# Side-chain replacements in a minibinder against a bacterial RNA ligase domain-containing protein

The target was a bacterial RNA ligase domain-containing protein.

Target sequence: MDHKDYQKINTIYKRDQKTNKLLIGDWSLPEFEYLKDCKWRAEEKIDGTNIQIRFNGQSVEIGGRTVNANIPTFLLNKLQEIFTAAKLQSCFPPESEEKSKLYYTNVILYGEGYGAKIQKGGDRYIKNDINFILFDVRIDRWWLKRDAVEQIASALGIKVVPVIGYMSIPEAEEYVRNGFISQIAEDLTFEAEGLVLKTDLGLLDRSGQRIITKIKTRDFQNLNN

Starting binder sequence: MSRSRRILSLRSARRAINSYEELLRTKGDGISYEEEREHRRKLSQFFDGPVVDSNIRYLKRRR

Predicted complex (target, then binder):
């Protein structure tokens, strides 16, 4: 199984196949129910396009959700301006003292390309412009912890998805049900897409994959009023 | 924390990966519980966990 894609993230509850509505209380995975009262780090979910910045120690490759995904030229140009080989070499130096001899390295920065023309309403994030926001990093076959992801974003001068808070799944559901304003949008009235929840302890499922879930604001808007 | 210390921290993360992968490659089934636990402890300072795919199954069993 060749998975360079970001891991699949299920919603907290299953969806009705006919109506596409969230089936409240019908947990998508048993670990969500088992861990519902644990402390989860809630990150703002950004509505854009999935981007991968791949660095092998010498060169930079930019891709979308998959290796064959199309990236609009205006977004690709912006990303190439931000992510140069020199910047990434400074941030991820080789382990060896011999600078011209690089050991096998596979660094991937995962983020969202967002803003005007990326998704419907994307101009509310950034009027007439686009940007990249980081949410995860892997080095070789390992996912970095949040504090290291933040250090990388700072070193590169890029944004990282905001931490909205630390909460249980029921608290996150209520938070999303009430709606909240995007912490990164220029439009100060723009409601956030939702939350991505990661366990604070970095727990893994039985297959060794990180336990991550999401809650979308849209899924709860039909339940209001 | 200074910039140079942050850079050194990332070098330490890379060394932890390399050390563990070398252990897996050289010892296979001969890895002691103490060795495995110590390497996992070092890795947990920097990483949430491994990427799950068919090419990284050695984290679950020896090849």
């Amino acid at each position: 199984m060749d998975h360079k894609d970001y891991q699949k993230i299920n919603t907290i509850y299953k969806r009705d196949q006919k109506t596409n509505k969230l089936l409240i209380g019908d947990w998508s995975l048993p670990e969500f129910e088992y861990l519902k009262d644990c402390k989860w780090r809630a990150e703002e979910k950004i509505d854009g396009t999935n981007i991968q910045i791949r660095f092998n120690g010498q060169s930079v490759e930019i891709g979308g959700r998959t290796v064959n995904a199309n990236i609009p030229t205006f977004l690709l140009n912006k990303l190439q301006e931000i992510f140069t080989a020199a910047k990434l070499q400074s941030c991820f130096p080789p382990e060896s003292e011999e600078k011209s001899k690089l050991y096998y390295t596979n660094v991937i920065l995962y983020g969202e390309g967002y803003g005007a023309k990326i998704q419907k309403g994307g101009d509310r994030y950034i009027k007439n412009d686009i940007n990249f926001i980081l949410f995860d990093v892997r080095i070789d076959r390992w996912w970095l912890k949040r504090d290291a992801v933040e250090q990388i974003a700072s070193a590169l001068g890029i944004k990282v998805v905001p931490v909205i808070g630390y909460m249980s799944i029921p608290e996150a559901e209520e938070y999303v049900r009430n709606g909240f304003i995007s912490q990164i949008a220029e439009d100060l009235t723009f409601e956030a897409e939702g939350l991505v929840l990661k366990t604070d302890l970095g727990l893994l499922d039985r297959s060794g994959q990180r336990i991550i879930t999401k809650i979308k604001t849209r899924d709860f808007q039909n339940l209001n009023n | 924390m200074s910039r140079s210390r942050r850079i050194l921290s990332l070098r330490s993360a890379r060394r932890a990966i390399n050390s563990y992968e070398e252990l897996l490659r050289t010892k296979g089934d001969g890895i002691s519980y103490e060795e495995e636990r110590e390497h996992r402890r070092k890795l947990s300072q920097f990483f949430d966990g491994p990427v799950v795919d068919s090419n990284i199954r050695y984290l679950k069993r020896r090849r």

All structures were modeled, and the binding outcomes drawn from them are predictions, not measurements.

## Arg14Tyr + Phe46Met

This candidate was predicted to destabilize the complex relative to the starting design. Binder Arg14 had contacted target Glu95 and hydrogen-bonded to the Tyr104 backbone, while binder Phe46 shared a backbone hydrogen bond with target Lys145. The new complex was too uncertain to show what had been lost.

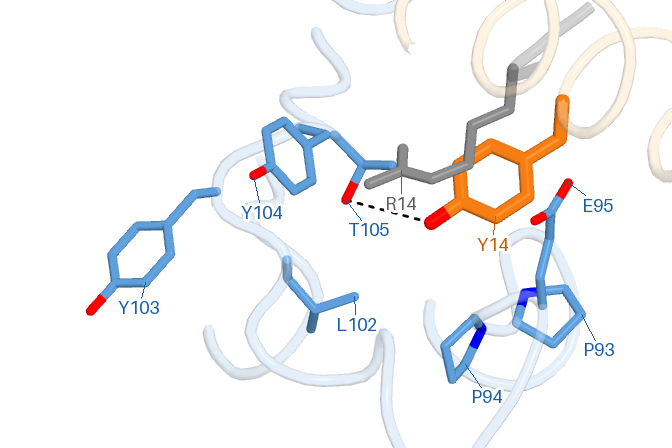
Arg14Tyr is shown with the old side chain in gray, the new in orange, and target residues, including Glu95 and Tyr104, in blue. Throughout, dashed lines are the polar contacts of just the one model drawn; some don't hold up in repeat predictions, and the text doesn't count them.

## Phe47Ile + Gly49Asn

Predicted affinity decreased, and the binder could not be placed reliably. Its Phe47 had rested against target Ile139, Trp142, Trp143 and Leu144, and its Gly49 had bonded to the Trp143 backbone. Isoleucine may have covered this hydrophobic patch poorly, or asparagine may have crowded the backbone pairing.

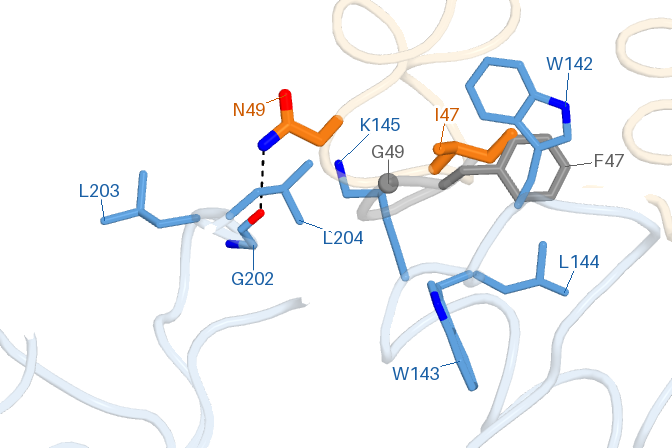
Phe47Ile + Gly49Asn is shown beside target Trp142, Trp143 and Leu144.

## Leu43Tyr + Phe47Met

The pair was computed to be strongly unfavorable. Both original binder residues had lain against target Trp142. No dependable structure emerged, but a bulkier residue at 43 or the missing ring at 47 could have spoiled that fit.

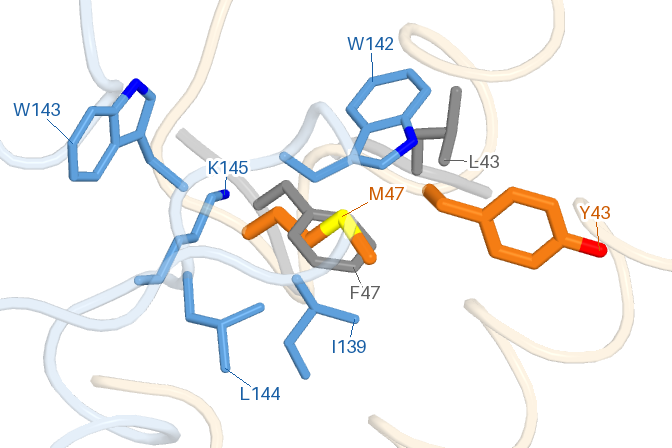
Leu43Tyr + Phe47Met appears with target Ile139, Trp142 and Leu144.

## Leu10Tyr + Ser44Ala

Predicted affinity increased greatly, and this candidate became the running best. Binder Leu10 had contacted target Cys91, whereas tyrosine reached Phe92, Pro93 and Ile139, a nonpolar surface suited to an aromatic ring. Binder residue 44 only grazed target Lys145 in either form, and binder Glu21 no longer sat near the like-charged target Asp140. The new packing offered a plausible explanation, although neither replacement was tested alone.

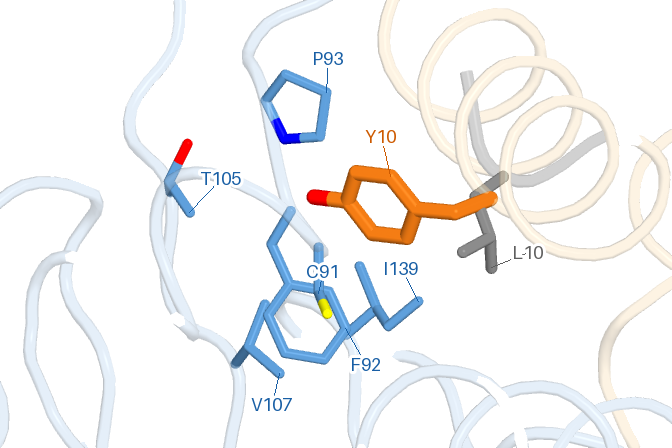
Leu10Tyr is shown among target Cys91, Phe92, Pro93 and Ile139.

## Arg5Lys + Ile7Arg

These replacements left predicted affinity essentially unchanged and were not kept. Neither binder loop position had engaged the target consistently, and the new Arg7 merely brushed target Gln151.

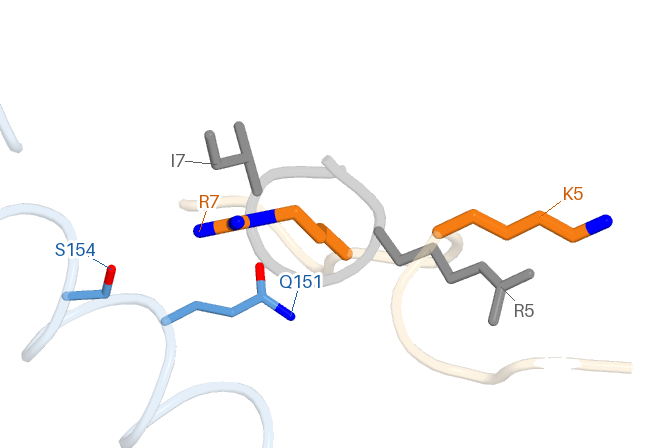
Arg5Lys + Ile7Arg is shown near target Gln151 and Ser154, with the old binder overlaid on the new pose.

## Tyr10Ala + Ala44Lys + Val52Phe

This combination was expected to reduce affinity sharply, and its binding geometry was unresolved. Alanine removed the binder ring that had covered target Phe92, Pro93 and Ile139. A positive charge near target Lys145, or extra bulk where binder Val52 had met target Gly208, may also have contributed.

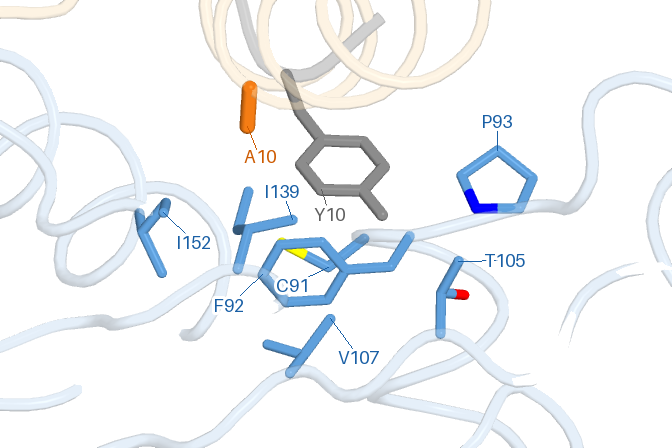
Tyr10Ala appears with target Phe92, Pro93 and Ile139.

## Pro50Glu + Val51Ser

The change was computed to be neutral, so the running best stood. Binder residue 50 left target Trp142 for Gly202, Leu203 and Leu204 and hydrogen-bonded to Thr199. Binder residue 51 exchanged a bond to the backbone of target Arg141 for one to that of Trp143. Elsewhere, binder Asn55 engaged target Arg141 while binder Tyr20 left target Trp142, so gains and losses may have canceled.

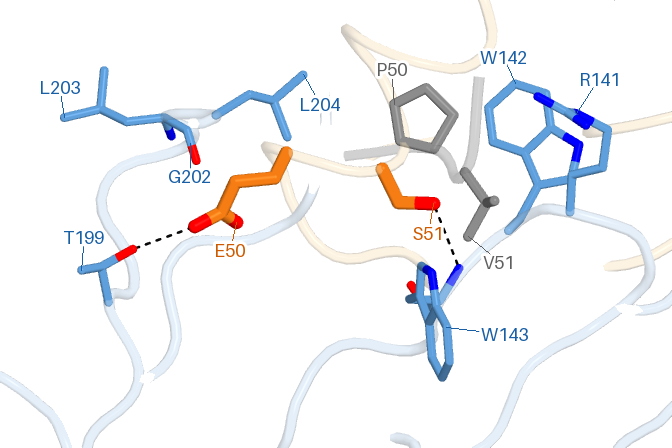
Pro50Glu + Val51Ser is shown near target Trp143, Thr199 and Leu203, with the old binder superimposed on the new pose.

## Phe47Trp + Pro50Val

This candidate was predicted to destabilize the complex severely and gave no trustworthy arrangement. Binder Phe47 and Pro50 had both contacted target Trp142. Tryptophan may have been too large for the phenylalanine site, or branched valine may have suited the start of the binder's third helix poorly.

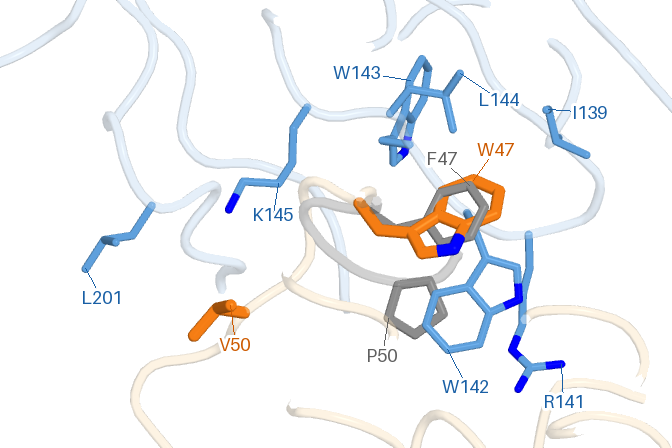
Phe47Trp + Pro50Val appears beside target Ile139, Trp142 and Trp143.

## Arg40Lys + Arg61Leu

Predicted affinity held steady, and the pair was not adopted. Binder residue 40 lost a marginal contact with target Trp142, while binder residue 61 remained disengaged. Binder Val51 also lost its contacts with target Arg138 and Arg141, at no evident net cost.

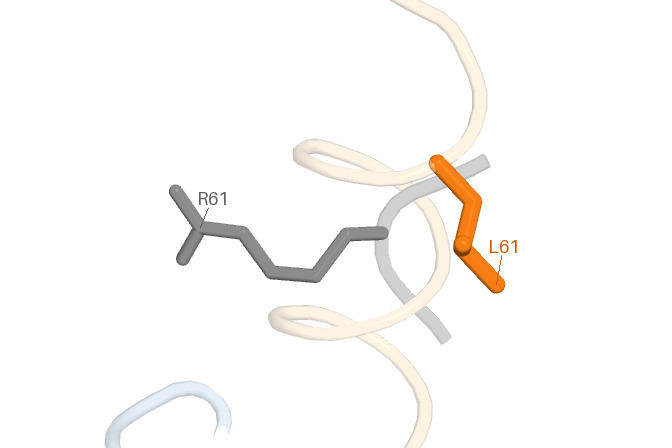
Arg61Leu is shown with the old binder overlaid on the new pose and no target residue close enough to draw.

## Arg14Lys + Arg15Lys + Phe46Asn

A large decrease in predicted affinity followed. Both binder arginines had contacted target Glu95, and Arg14 had formed a salt bridge with target Asp140. Lysine keeps the charge but lacks arginine's flat, multiply hydrogen-bonding group. Asparagine might also have disturbed the backbone bond to target Lys145, but the model was too uncertain to distinguish these possibilities.

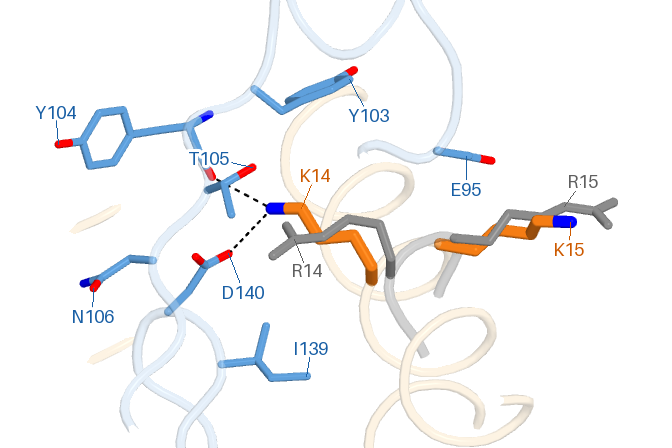
Arg14Lys + Arg15Lys is shown with target Glu95 and Asp140.

## Arg6Leu + Arg14Phe + Val51Leu

Together these were computed to be highly unfavorable. The binder shifted, its Leu6 meeting target Gln151, Ile152 and Ala155, and its Phe14 meeting target Glu95, Thr105 and Ile139. The salt bridge to target Asp140 disappeared, and binder residue 51 let go of target Arg138, Arg141 and Trp143. The added nonpolar contact apparently could not compensate.

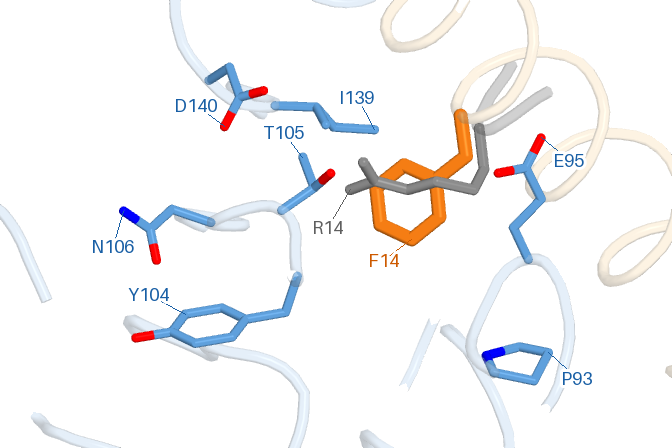
Arg14Phe appears among target Glu95, Thr105, Ile139 and Asp140.

## Tyr10Asn + Val51Met

Predicted affinity decreased steeply. In a shifted pose, binder Asn10 bonded to the backbone of target Cys91 and still touched Phe92, but no longer reached Pro93 or Ile139. Binder Met51 found no stable partner, and binder Arg14 lost its salt bridge. The new hydrogen bond seemed a poor exchange for these losses.

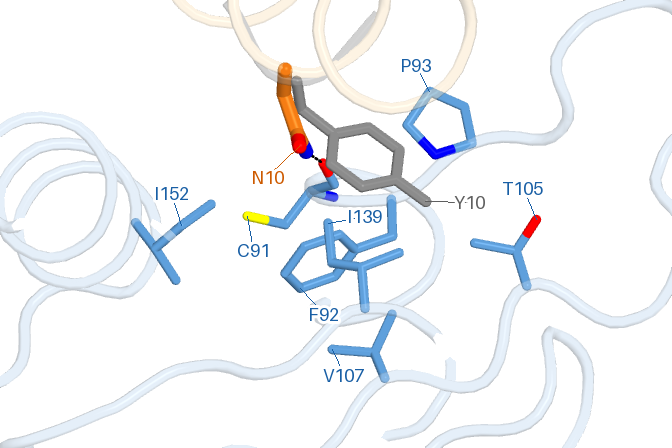
Tyr10Asn is shown with target Cys91, Phe92, Pro93 and Ile139.

## Leu8Phe + Val51Ser

This pair was predicted to stabilize the complex and became the running best. Binder Leu8 had lacked a steady contact, but in the repositioned binder Phe8 lay against target Leu144, Ala148, Gln151 and Ile152, its backbone bonding to Gln151. Binder Ser51 made only glancing contacts, while binder Arg11 gained a bond to the target Pro94 backbone. Covering another largely nonpolar patch may have helped, although the replacements were not separated.

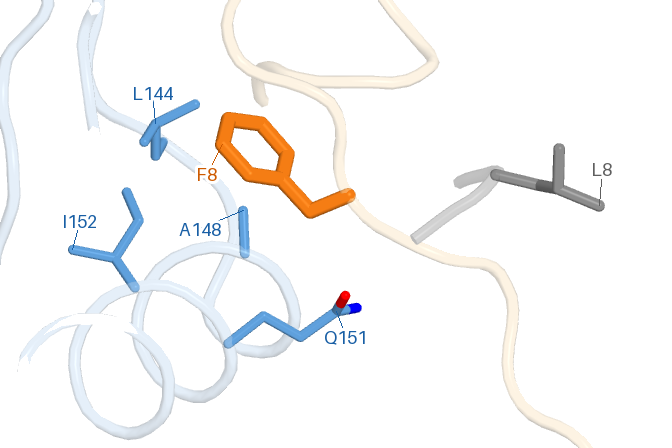
Leu8Phe is shown against target Leu144, Ala148, Gln151 and Ile152, with the old binder overlaid on the new pose.

## Ile7Ser + Pro50Met

No appreciable change in affinity was predicted, and neither replacement was retained. Binder residue 7 still skimmed target Gln151. Binder Met50 kept proline's contacts with target Leu203 and Leu204 and extended to Thr199, Arg210 and Ile211. The contacts did not explain why this wider reach brought no gain.

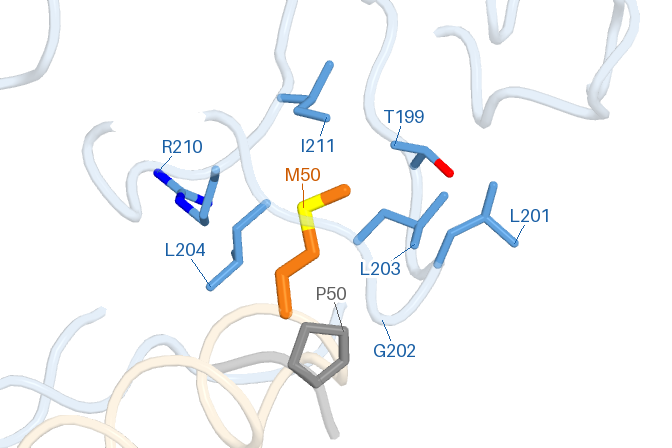
Pro50Met appears with target Leu203, Leu204, Arg210 and Ile211.

## Arg14Phe + Glu22Tyr

The candidate was expected to reduce affinity. Binder residue 14 traded its salt bridge with target Asp140 for packing against Tyr103 and Tyr104, while binder residue 22 had no steady contact in either form. Binder Pro50 also left target Gly202, Leu203 and Leu204, so the missing charge pair may have been only part of the cause.

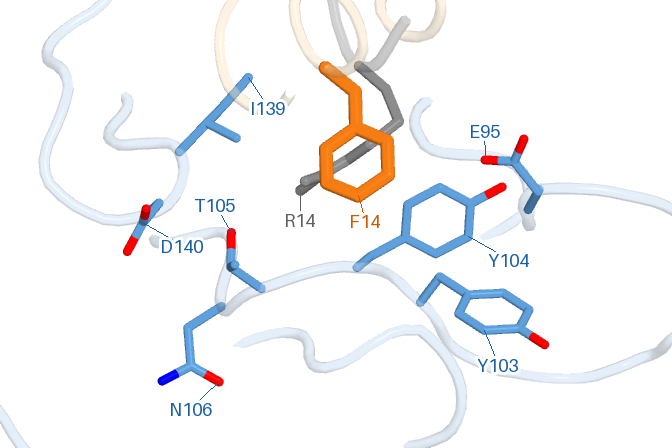
Arg14Phe is shown near target Tyr103, Tyr104 and Asp140.

## Tyr10Leu + Arg11Gln + Asn18Asp

These replacements were predicted to destabilize the complex greatly. The binder moved, leaving its Leu10 on target Phe92 and Ile152, away from Pro93, Val107 and Ile139. Binder Gln11 lost the bond to target Pro94, and binder Asp18 lost asparagine's bond to target Glu95, which its negative charge may have repelled.

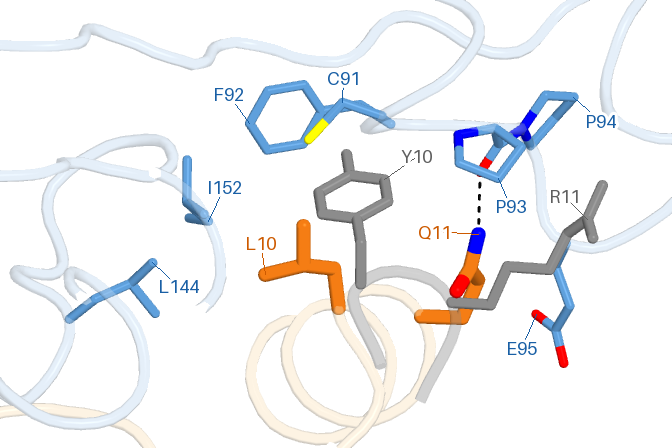
Tyr10Leu + Arg11Gln appears beside target Phe92, Pro93, Pro94 and Ile152.

## Tyr10Leu + Asn18Asp + Pro50Glu

The combination was computed to be unfavorable. Binder Leu10 retained target Phe92, Val107 and Ile139 but missed Pro93, and binder Asp18 again made no bond to target Glu95. These losses probably outweighed a new backbone bond between binder Glu50 and target Leu201.

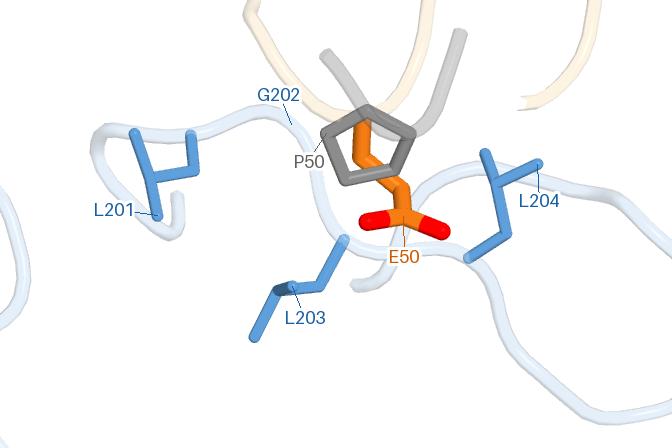
Pro50Glu is shown with target Leu201, Gly202, Leu203 and Leu204.

## Asp48Ser + Pro50Glu + Ser54Ala

Predicted affinity increased, and all three replacements were kept. Binder Asp48 had contacted target Leu201 and Gly202, whereas Ser48 restored a backbone bond with target Trp143 present in the starting design. Binder Glu50 preserved proline's contacts and reached the oppositely charged target Arg210, though without a modeled salt bridge. Binder residue 54 remained marginal. Because Pro50Glu had also appeared in neutral and unfavorable candidates, the gain could not be assigned to it.

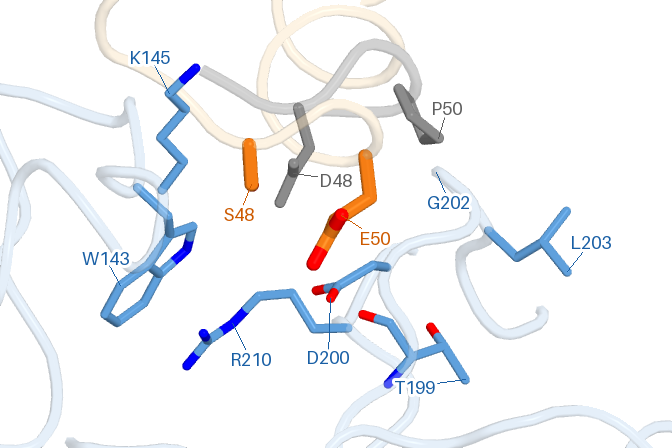
Asp48Ser + Pro50Glu appears with target Trp143, Gly202 and Arg210.

## What the predictions favor

The last candidate was the best overall, with predicted affinity far above that of the start and a confidently modeled interface. It carried Leu8Phe + Leu10Tyr + Ser44Ala + Asp48Ser + Pro50Glu + Val51Ser + Ser54Ala.

Final binder sequence: MSRSRRIFSYRSARRAINSYEELLRTKGDGISYEEEREHRRKLAQFFSGESVDANIRYLKRRR

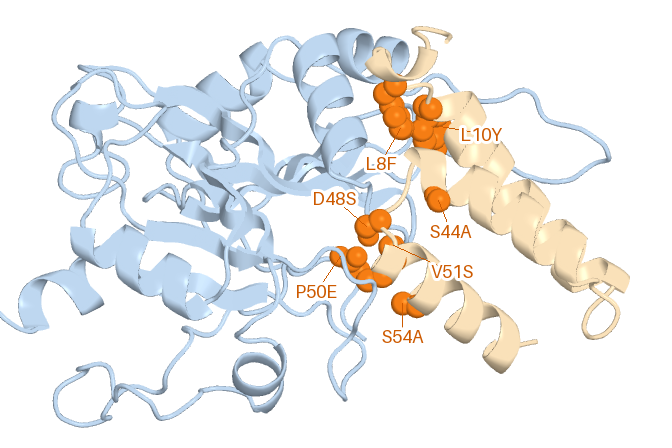
The final complex shows the target in pale blue, the binder in pale orange, and side chains differing from the start as orange spheres.

The predictions favor aromatic binder residues on the target's nonpolar patches: Phe8 against target Leu144, Ala148 and Ile152; Tyr10 against target Phe92, Pro93 and Ile139; and Phe47 against target Trp142 and its neighbors. They also favor keeping binder Arg11 near target Pro94 and binder Arg14 paired with target Asp140.

Along target Trp143 and Lys145, the preferred design makes backbone hydrogen bonds, with small serines at binder positions 48 and 51. Binder position 50 can accommodate proline, glutamate or methionine, and the changes tried at 5, 7, 40 and 61 mattered little.

The predictions argue against replacing binder Tyr10, Arg14, Phe46 or Phe47, placing aspartate at 18, or putting leucine or methionine at 51. Every candidate with such a change lost predicted affinity, although each carried other replacements too.